# Side-chain swaps in a minibinder for diphthine--ammonia ligase

The target is diphthine--ammonia ligase.

Target sequence: MRCAVMWSGGKDSALAADRARRNGAEIACLVNFYDEATGRVRFHATRTELIAAQADAMAVPLVQRGTAWHRFDGAFGDTLDELVRDGIDGIVFGDIHLADVRAWYETRVRAAGLTHVEPLWGEDPGELLAEFVATGGRAVVTCCESEKLDDSWLGRVIDERFVGEIAALPIDPCGENGEYHSFAFAGPLFTRPVPYALGERRSDGRFVQLDLVSGRC

Starting binder sequence: SSQAAKDLLKVFKSEDSKFILNSLAGFAKYYGGSGDAEKDFKYALKFLLGTESAYEEVVNSDEYKELLELFKEAIKNAEPKDAKDFETFYENF

Modelled complex:
Amino acid sequence: MRCAVMWSGGKDSALAADRARRNGAEIACLVNFYDEATGRVRFHATRTELIAAQADAMAVPLVQRGTAWHRFDGAFGDTLDELVRDGIDGIVFGDIHLADVRAWYETRVRAAGLTHVEPLWGEDPGELLAEFVATGGRAVVTCCESEKLDDSWLGRVIDERFVGEIAALPIDPCGENGEYHSFAFAGPLFTRPVPYALGERRSDGRFVQLDLVSGRC
Amino acid sequence: SSQAAKDLLKVFKSEDSKFILNSLAGFAKYYGGSGDAEKDFKYALKFLLGTESAYEEVVNSDEYKELLELFKEAIKNAEPKDAKDFETFYENF
């Protein structure tokens, strides 16, 4: 089955893609939507050039679309139709347990004639985080909801130590409830780590974000 | 009038996308948190639209009043879950 991956650039989309591949899917492209007004993935704050660097390090084609919130339903539908015309059979999502979010996407994916693939659905978030790290996945925290995780968590690498520390907190260890967002820079799908550097921090009220910039060149 | 505001109004009225308005209302209520529906709506719009220019276009539009009234109805029943749904949904777009 030739699959596109809904690619936020975070650890969940990376783990979902790896599981889909291990289950026999061909990862034919990554699909990334970003805020056309800022040039960044929403909440993750990841710049579009860093998403492109991920696709390059994975040696996988990238479909990248600028969106406005008020037009996202149409933009999503148009993108699904393009995927069907390009011979894509399924689309992989990294959802774990937010049923209303999944249902909105799944209804539209099925209406377009695509197979909806949710490799992580219903699984234990702590076990998923541990699997991401144990299979060689690495990501950096780029956004935190400040009342759940303070800004000392920004720039942390999601590794074995992170897994242990986050498990002690009264939050979803995968951040599925919006506690944090990440940028995946290494793992089984990557032919090499993605070079990046830490930039400035900023706050948008209840969110604190860390800018990532392209690594040395 | 504003095409961005017209498009947003279409989304707010869509039965298939009812979840979107409800989740936005939850986000506004629990992250804006002022207790004033219009202030909380404006907080959500500023965050959602990403730039001051885009925000001003929608807020000054002919469509704004109807957008606000639909939002006011949604926020009455907003729960913490709705705020979380918005955040996770929105990150994919």

Every structure and binding outcome here is computed from models of the two proteins together, and none is measured.

## 1. What happens when binder Glu87 becomes Ile?

Glu87, in the binder's sixth helix, rests against the target's Phe43, Gly178 and Phe207, close to the negatively charged Glu145. With Glu87 swapped to Ile, predicted affinity is higher than for the starting binder.

Isoleucine touches the same Phe43, Gly178 and Phe207. The likely benefit is that it removes the repulsion from Glu145 and offers the aromatic rings a nonpolar surface. This design becomes the parent sequence, the one that new swaps are made in and compared with.

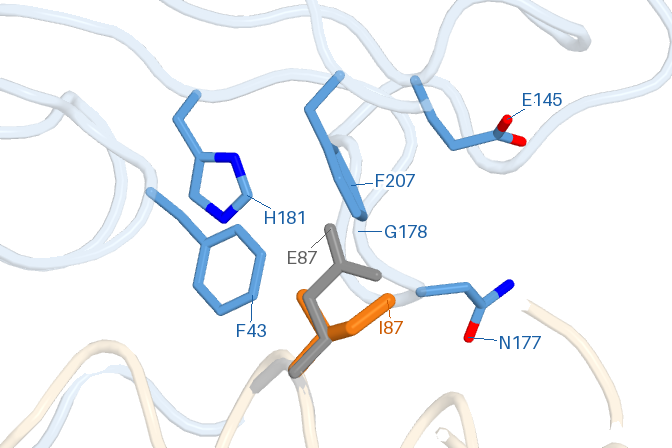
Binder Glu87 to Ile, with the old side chain in gray, the new one in orange and target residues, including Phe43, Glu145 and Phe207, in blue. These views use one predicted model apiece and draw its polar contacts as dashes; only those that persist from model to model count as bonds in the text.

## 2. How does tyrosine compare at binder position 87?

Ile87 to Tyr puts a large ring where isoleucine meets the target's Phe43, Gly178 and Phe207. The modelled interaction gets weaker, so Ile87 stays.

Tyrosine keeps those neighbors and also reaches target Asn177. Elsewhere, binder Phe47 parts from target Asp204, and binder Phe93 loses a backbone hydrogen bond to target Thr67. The ring may be too bulky to fit without shifting the binder.

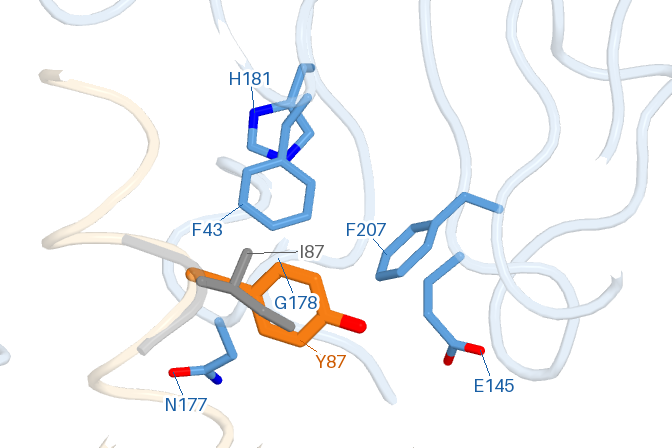
Binder Ile87 to Tyr among target residues including Phe43, Asn177, Gly178 and Phe207.

## 3. What if binder Lys84 loses its side chain?

Lys84 to Gly removes a sixth-helix side chain that leans on target Asn177. Predicted affinity is about the same, and the swap is not kept.

Glycine only grazes the target's Leu98 and Asn177, and some contacts elsewhere drop out, including that of binder Phe47 with target Phe207. The lysine appears to contribute little overall.

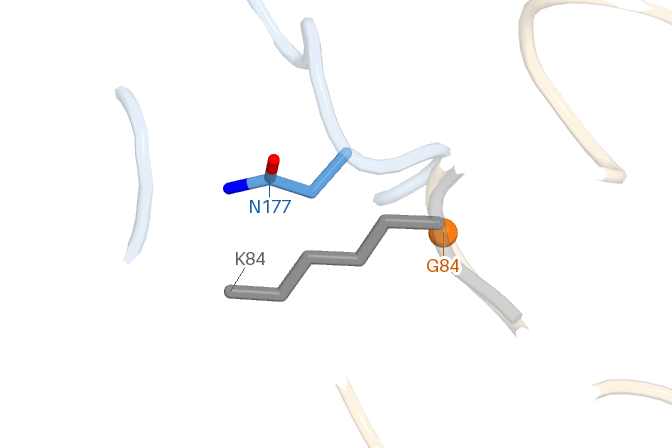
Binder Lys84 to Gly beside target Asn177.

## 4. What does alanine do in place of binder Asp16?

Asp16 sits in a binder loop, just brushing the target's Trp104 and Arg108. Swapping Asp16 to Ala leaves the modelled interaction essentially unchanged, and the parent sequence stands.

Ala16 makes a backbone hydrogen bond to target Arg108, while binder Tyr31 loses one to target Arg206. Bonding through the backbone needs no particular side chain, which may be why the acid is dispensable.

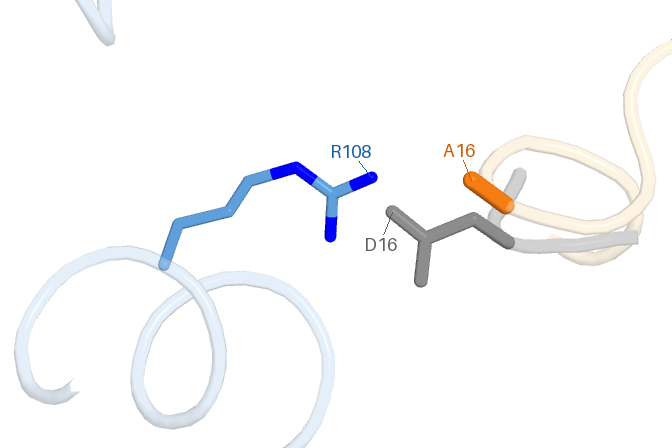
Binder Asp16 to Ala next to target Arg108.

## 5. Does the hydroxyl of binder Tyr90 matter?

Tyr90 to Phe takes the hydroxyl off a sixth-helix ring that lies against the target's Arg42, Phe43 and Trp69. Predicted binding holds about level, and Tyr90 remains.

Phenylalanine contacts target Phe72 instead. Target Trp69 loses touch with binder Val11 and Phe12 but picks up binder Leu49. These and other rearrangements seem to roughly cancel.

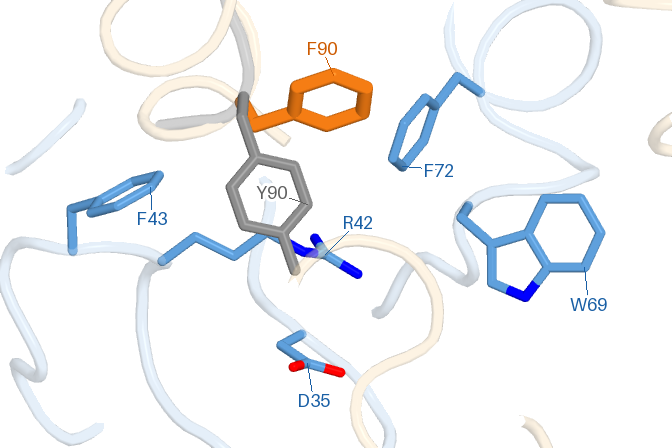
Binder Tyr90 to Phe with the target's Asp35, Arg42, Phe43, Trp69 and Phe72.

## 6. How does methionine fare in place of binder Ile20?

Ile20, in the second helix, touches the target's Trp69 and Trp104. Swapping Ile20 to Met is predicted to boost binding greatly, and this design becomes the parent sequence.

Methionine meets the same tryptophans, so its partners alone do not explain the size of the gain. Its longer, unbranched, sulfur-containing chain may mold to the rings better and let the binder settle. In keeping with that, binder Asp7 now reaches target Arg71, binder Leu24 meets Trp69, and binder Tyr31 hydrogen-bonds to target Glu145, although contacts with the target's Ala37 and Gly178 disappear.

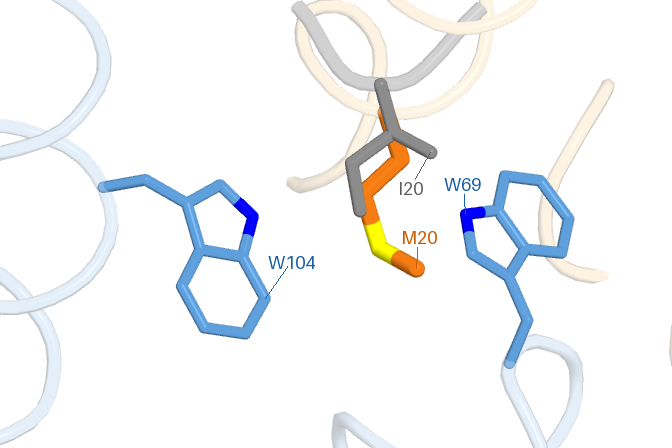
Binder Ile20 to Met with the target's Trp69 and Trp104.

## 7. What does a positive charge do at binder position 8?

Leu8 to Arg replaces a first-helix leucine nestled against the target's Trp69 and His70. Predicted affinity is lower, and the swap is dropped.

Arginine stays against His70 and hydrogen-bonds to it, but gives up Trp69. Binder Met20 also loses target Trp104, and the bond from binder Tyr31 to target Glu145 breaks. The new polar contact probably cannot repay the lost nonpolar packing.

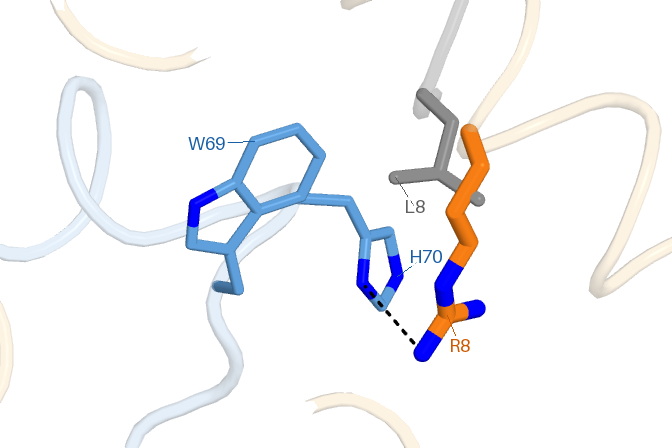
Binder Leu8 to Arg beside the target's Trp69 and His70.

## 8. What if binder Tyr90 shrinks to valine?

In the current parent sequence, Tyr90 hydrogen-bonds to target Arg42 and lies against it, Phe43 and Trp69. Tyr90 to Val makes little difference to predicted affinity and is not carried forward.

Valine still touches Arg42 and Phe43, without the hydrogen bond or the Trp69 contact, and binder Phe93 gains target Phe33. An aromatic ring is apparently not essential here.

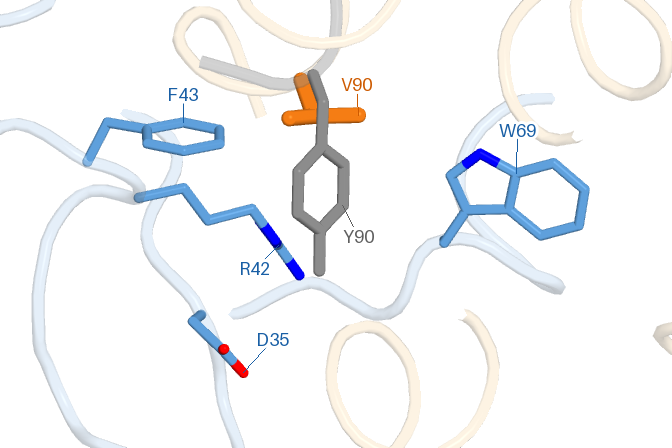
Binder Tyr90 to Val with the target's Asp35, Arg42, Phe43 and Trp69.

## 9. What comes of giving binder Gly50 a side chain?

Gly50 to Lys alters a loop position that only skims target Ala37. The modelled interaction is about as strong as before, so glycine stays.

Lysine lies along the target's Ala37 and Thr38 and forms a salt bridge with its Asp204. Such a bridge may earn little once the costs of shedding water and pinning down a flexible chain are paid. Binder Tyr31 also loses its backbone hydrogen bond to target Arg206.

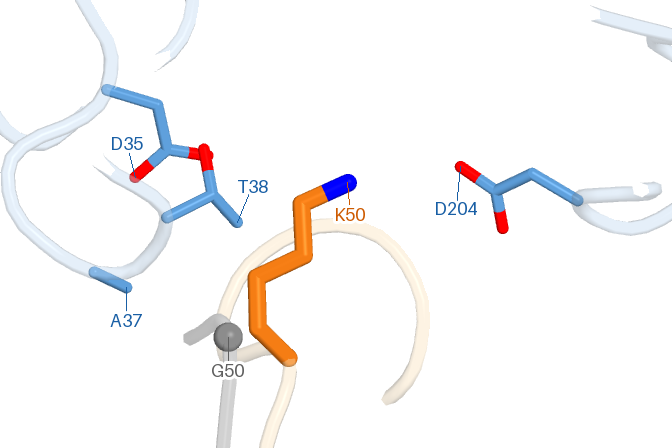
Binder Gly50 to Lys near the target's Asp35, Ala37, Thr38 and Asp204.

## 10. How does proline behave at binder position 8?

Leu8 to Pro returns to the first-helix leucine that covers the target's Trp69 and His70. The swap is predicted to diminish binding, and Leu8 is retained.

Proline touches only Trp69. Binder Asp7 loses the target's His70 and Arg71, and binder Met20 trades target Trp69 for Phe72. Proline lacks the backbone hydrogen that helices rely on, so it may distort this one. Like arginine, it also fails to cover both rings.

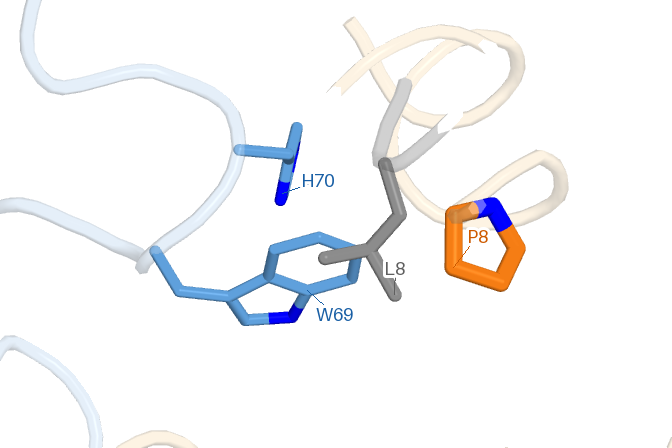
Binder Leu8 to Pro beside the target's Trp69 and His70.

## 11. What does binder Tyr87 do alongside Met20?

Ile87 to Tyr is now made in the parent sequence carrying Met20, where isoleucine contacts the target's Phe43 and Phe207. Predicted affinity is again lower, and Ile87 stays.

Tyrosine adds the target's Asn177 and Gly178, and binder Glu91 gains a hydrogen bond to target His44, but binder Tyr31 loses its bond to target Glu145. The same result in both backgrounds suggests that the ring fits poorly, whatever extra contacts it brings.

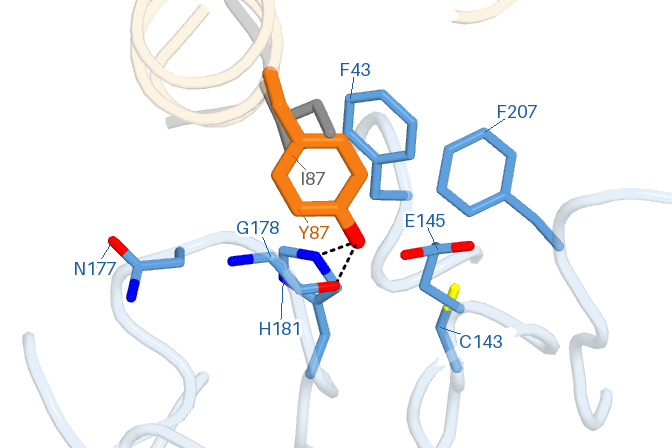
Binder Ile87 to Tyr among target residues including Phe43, Glu145, Asn177, Gly178 and Phe207.

## 12. How does leucine compare with binder Tyr90?

Tyr90 to Leu replaces the ring that hydrogen-bonds to target Arg42 and touches it, Phe43 and Trp69. The modelled interaction weakens, and the design is set aside.

Leucine keeps Arg42 and Phe43, just as the tolerated valine does, so the contacts do not explain the difference. Since phenylalanine is also tolerated in an earlier parent sequence, leucine's particular shape is a likelier cause than the missing hydroxyl.

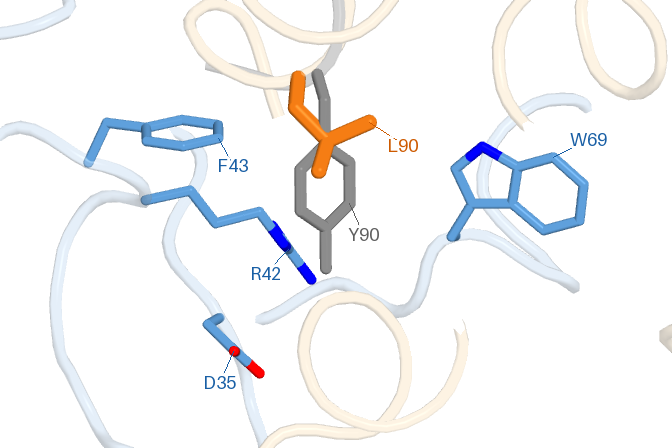
Binder Tyr90 to Leu with the target's Asp35, Arg42, Phe43 and Trp69.

## 13. What if binder Asp85 becomes methionine?

Asp85, in the sixth helix, touches target Val101 and sits near the like charge of target Asp100. With Asp85 swapped to Met, predicted affinity hardly moves, and the parent sequence is unchanged.

Methionine rests against both residues and ends the repulsion, but the salt bridge from binder Lys81 to Asp100 vanishes. The gain and the loss plausibly offset each other.

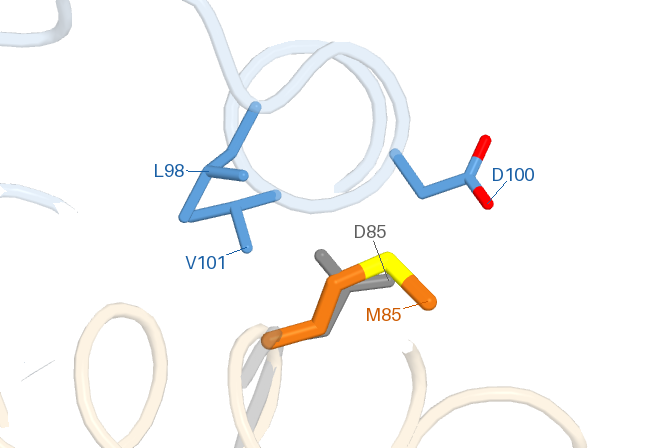
Binder Asp85 to Met near the target's Leu98, Asp100 and Val101.

## 14. What does threonine do at binder position 21?

Leu21 to Thr puts a smaller, more polar residue at a second-helix site that scarcely reaches target Trp69. Predicted binding is much the same, and Leu21 stays.

Threonine also makes only glancing contact with Trp69, so this position probably lies too far toward the rim for the swap to count.

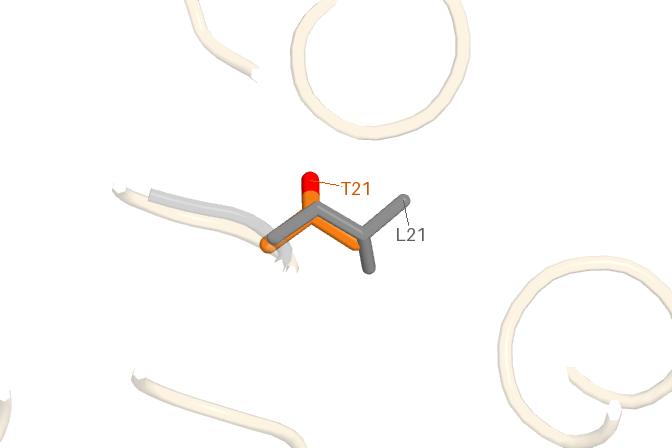
Binder Leu21 to Thr, with no target residue close enough to be drawn.

## 15. How does asparagine compare with binder Ser17?

Ser17 to Asn lengthens a loop residue that has only faint contact with target Asp73. The modelled interaction gets stronger, and Asn17 joins Met20 and Ile87 in the parent sequence.

Asparagine hydrogen-bonds to the target's Asp73, Trp104 and Arg108, with no contacts changing elsewhere. Its amide can donate to an acid while accepting from tryptophan or arginine, and it likely spans a gap that serine is too short to cross.

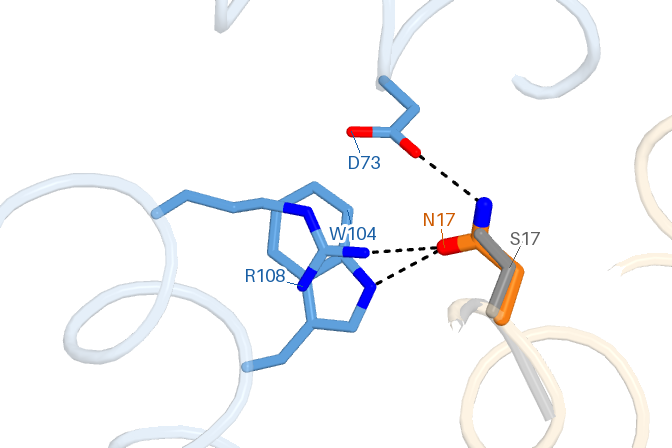
Binder Ser17 to Asn with the target's Asp73, Trp104 and Arg108.

## 16. What if binder Ala4 grows to isoleucine?

Ala4 to Ile enlarges a first-helix residue that sits against target His70. Predicted affinity stays about level, and the swap is not adopted.

Isoleucine touches His70 and nothing new, which suggests that its extra carbons find little more surface to bury.

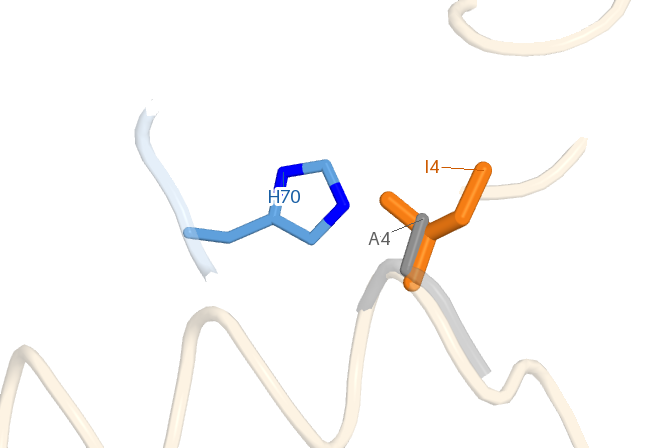
Binder Ala4 to Ile beside target His70.

## 17. How does phenylalanine fare at binder position 87?

Ile87 to Phe places a ring with no hydroxyl where isoleucine meets the target's Phe43 and Phe207. The swap is predicted to diminish binding, so Ile87 remains.

Phenylalanine keeps both partners, but binder Phe27, Tyr31 and Phe47 all lose contact with target Phe207. Together with the tyrosine designs, this points to aromatic bulk as the likely problem at this position.

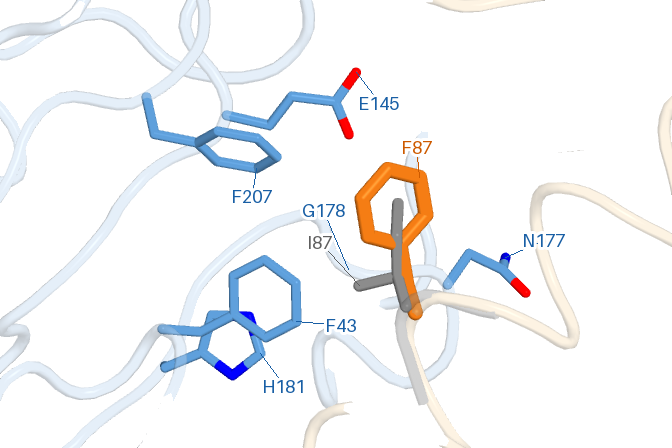
Binder Ile87 to Phe among target residues including Phe43, Glu145 and Phe207.

## What this target wants from a binder

The best design overall is design 15, which carries Ser17 to Asn, Ile20 to Met and Glu87 to Ile. Its predicted affinity is far higher than the starting binder's, and its interface is modelled with confidence.

Final binder sequence: SSQAAKDLLKVFKSEDNKFMLNSLAGFAKYYGGSGDAEKDFKYALKFLLGTESAYEEVVNSDEYKELLELFKEAIKNAEPKDAKDFITFYENF

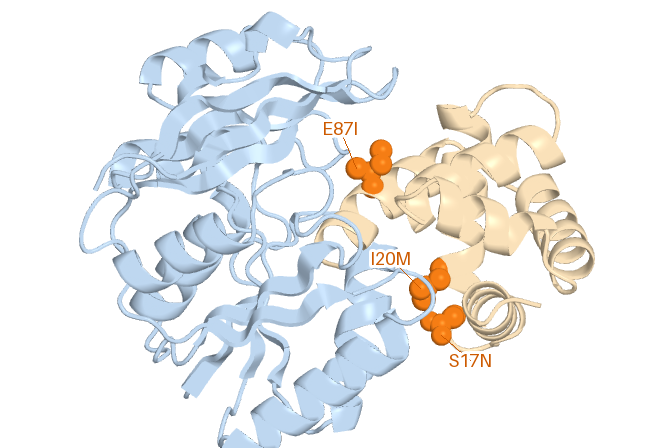
The whole final complex, with the target in pale blue, the binder in pale orange and the side chains that differ from the start as orange spheres.

The predictions favor well-fitted nonpolar side chains on the target's aromatic patches. On the target's Trp69, His70 and Trp104, that means leucine at binder position 8 and a flexible methionine at 20, the swap with the largest predicted gain. On the target's Phe43 and Phe207, it means a compact, uncharged isoleucine at binder position 87, which leaves room for binder Phe27, Tyr31 and Phe47. Polar chemistry is favored at binder position 17, where an amide links the target's Asp73, Trp104 and Arg108.

Binder Phe19, Thr88, Phe89, Glu91 and Phe93 also line the modelled interface, though no swap tests them. The swaps at binder positions 4, 16, 21, 50, 84 and 85 make little predicted difference, and position 90 accepts tyrosine, phenylalanine or valine.

The predictions argue against glutamate or an aromatic ring at binder position 87, arginine or proline at 8, and leucine at 90. They also caution against trusting a new hydrogen bond or salt bridge without checking what the rest of the interface gives up for it.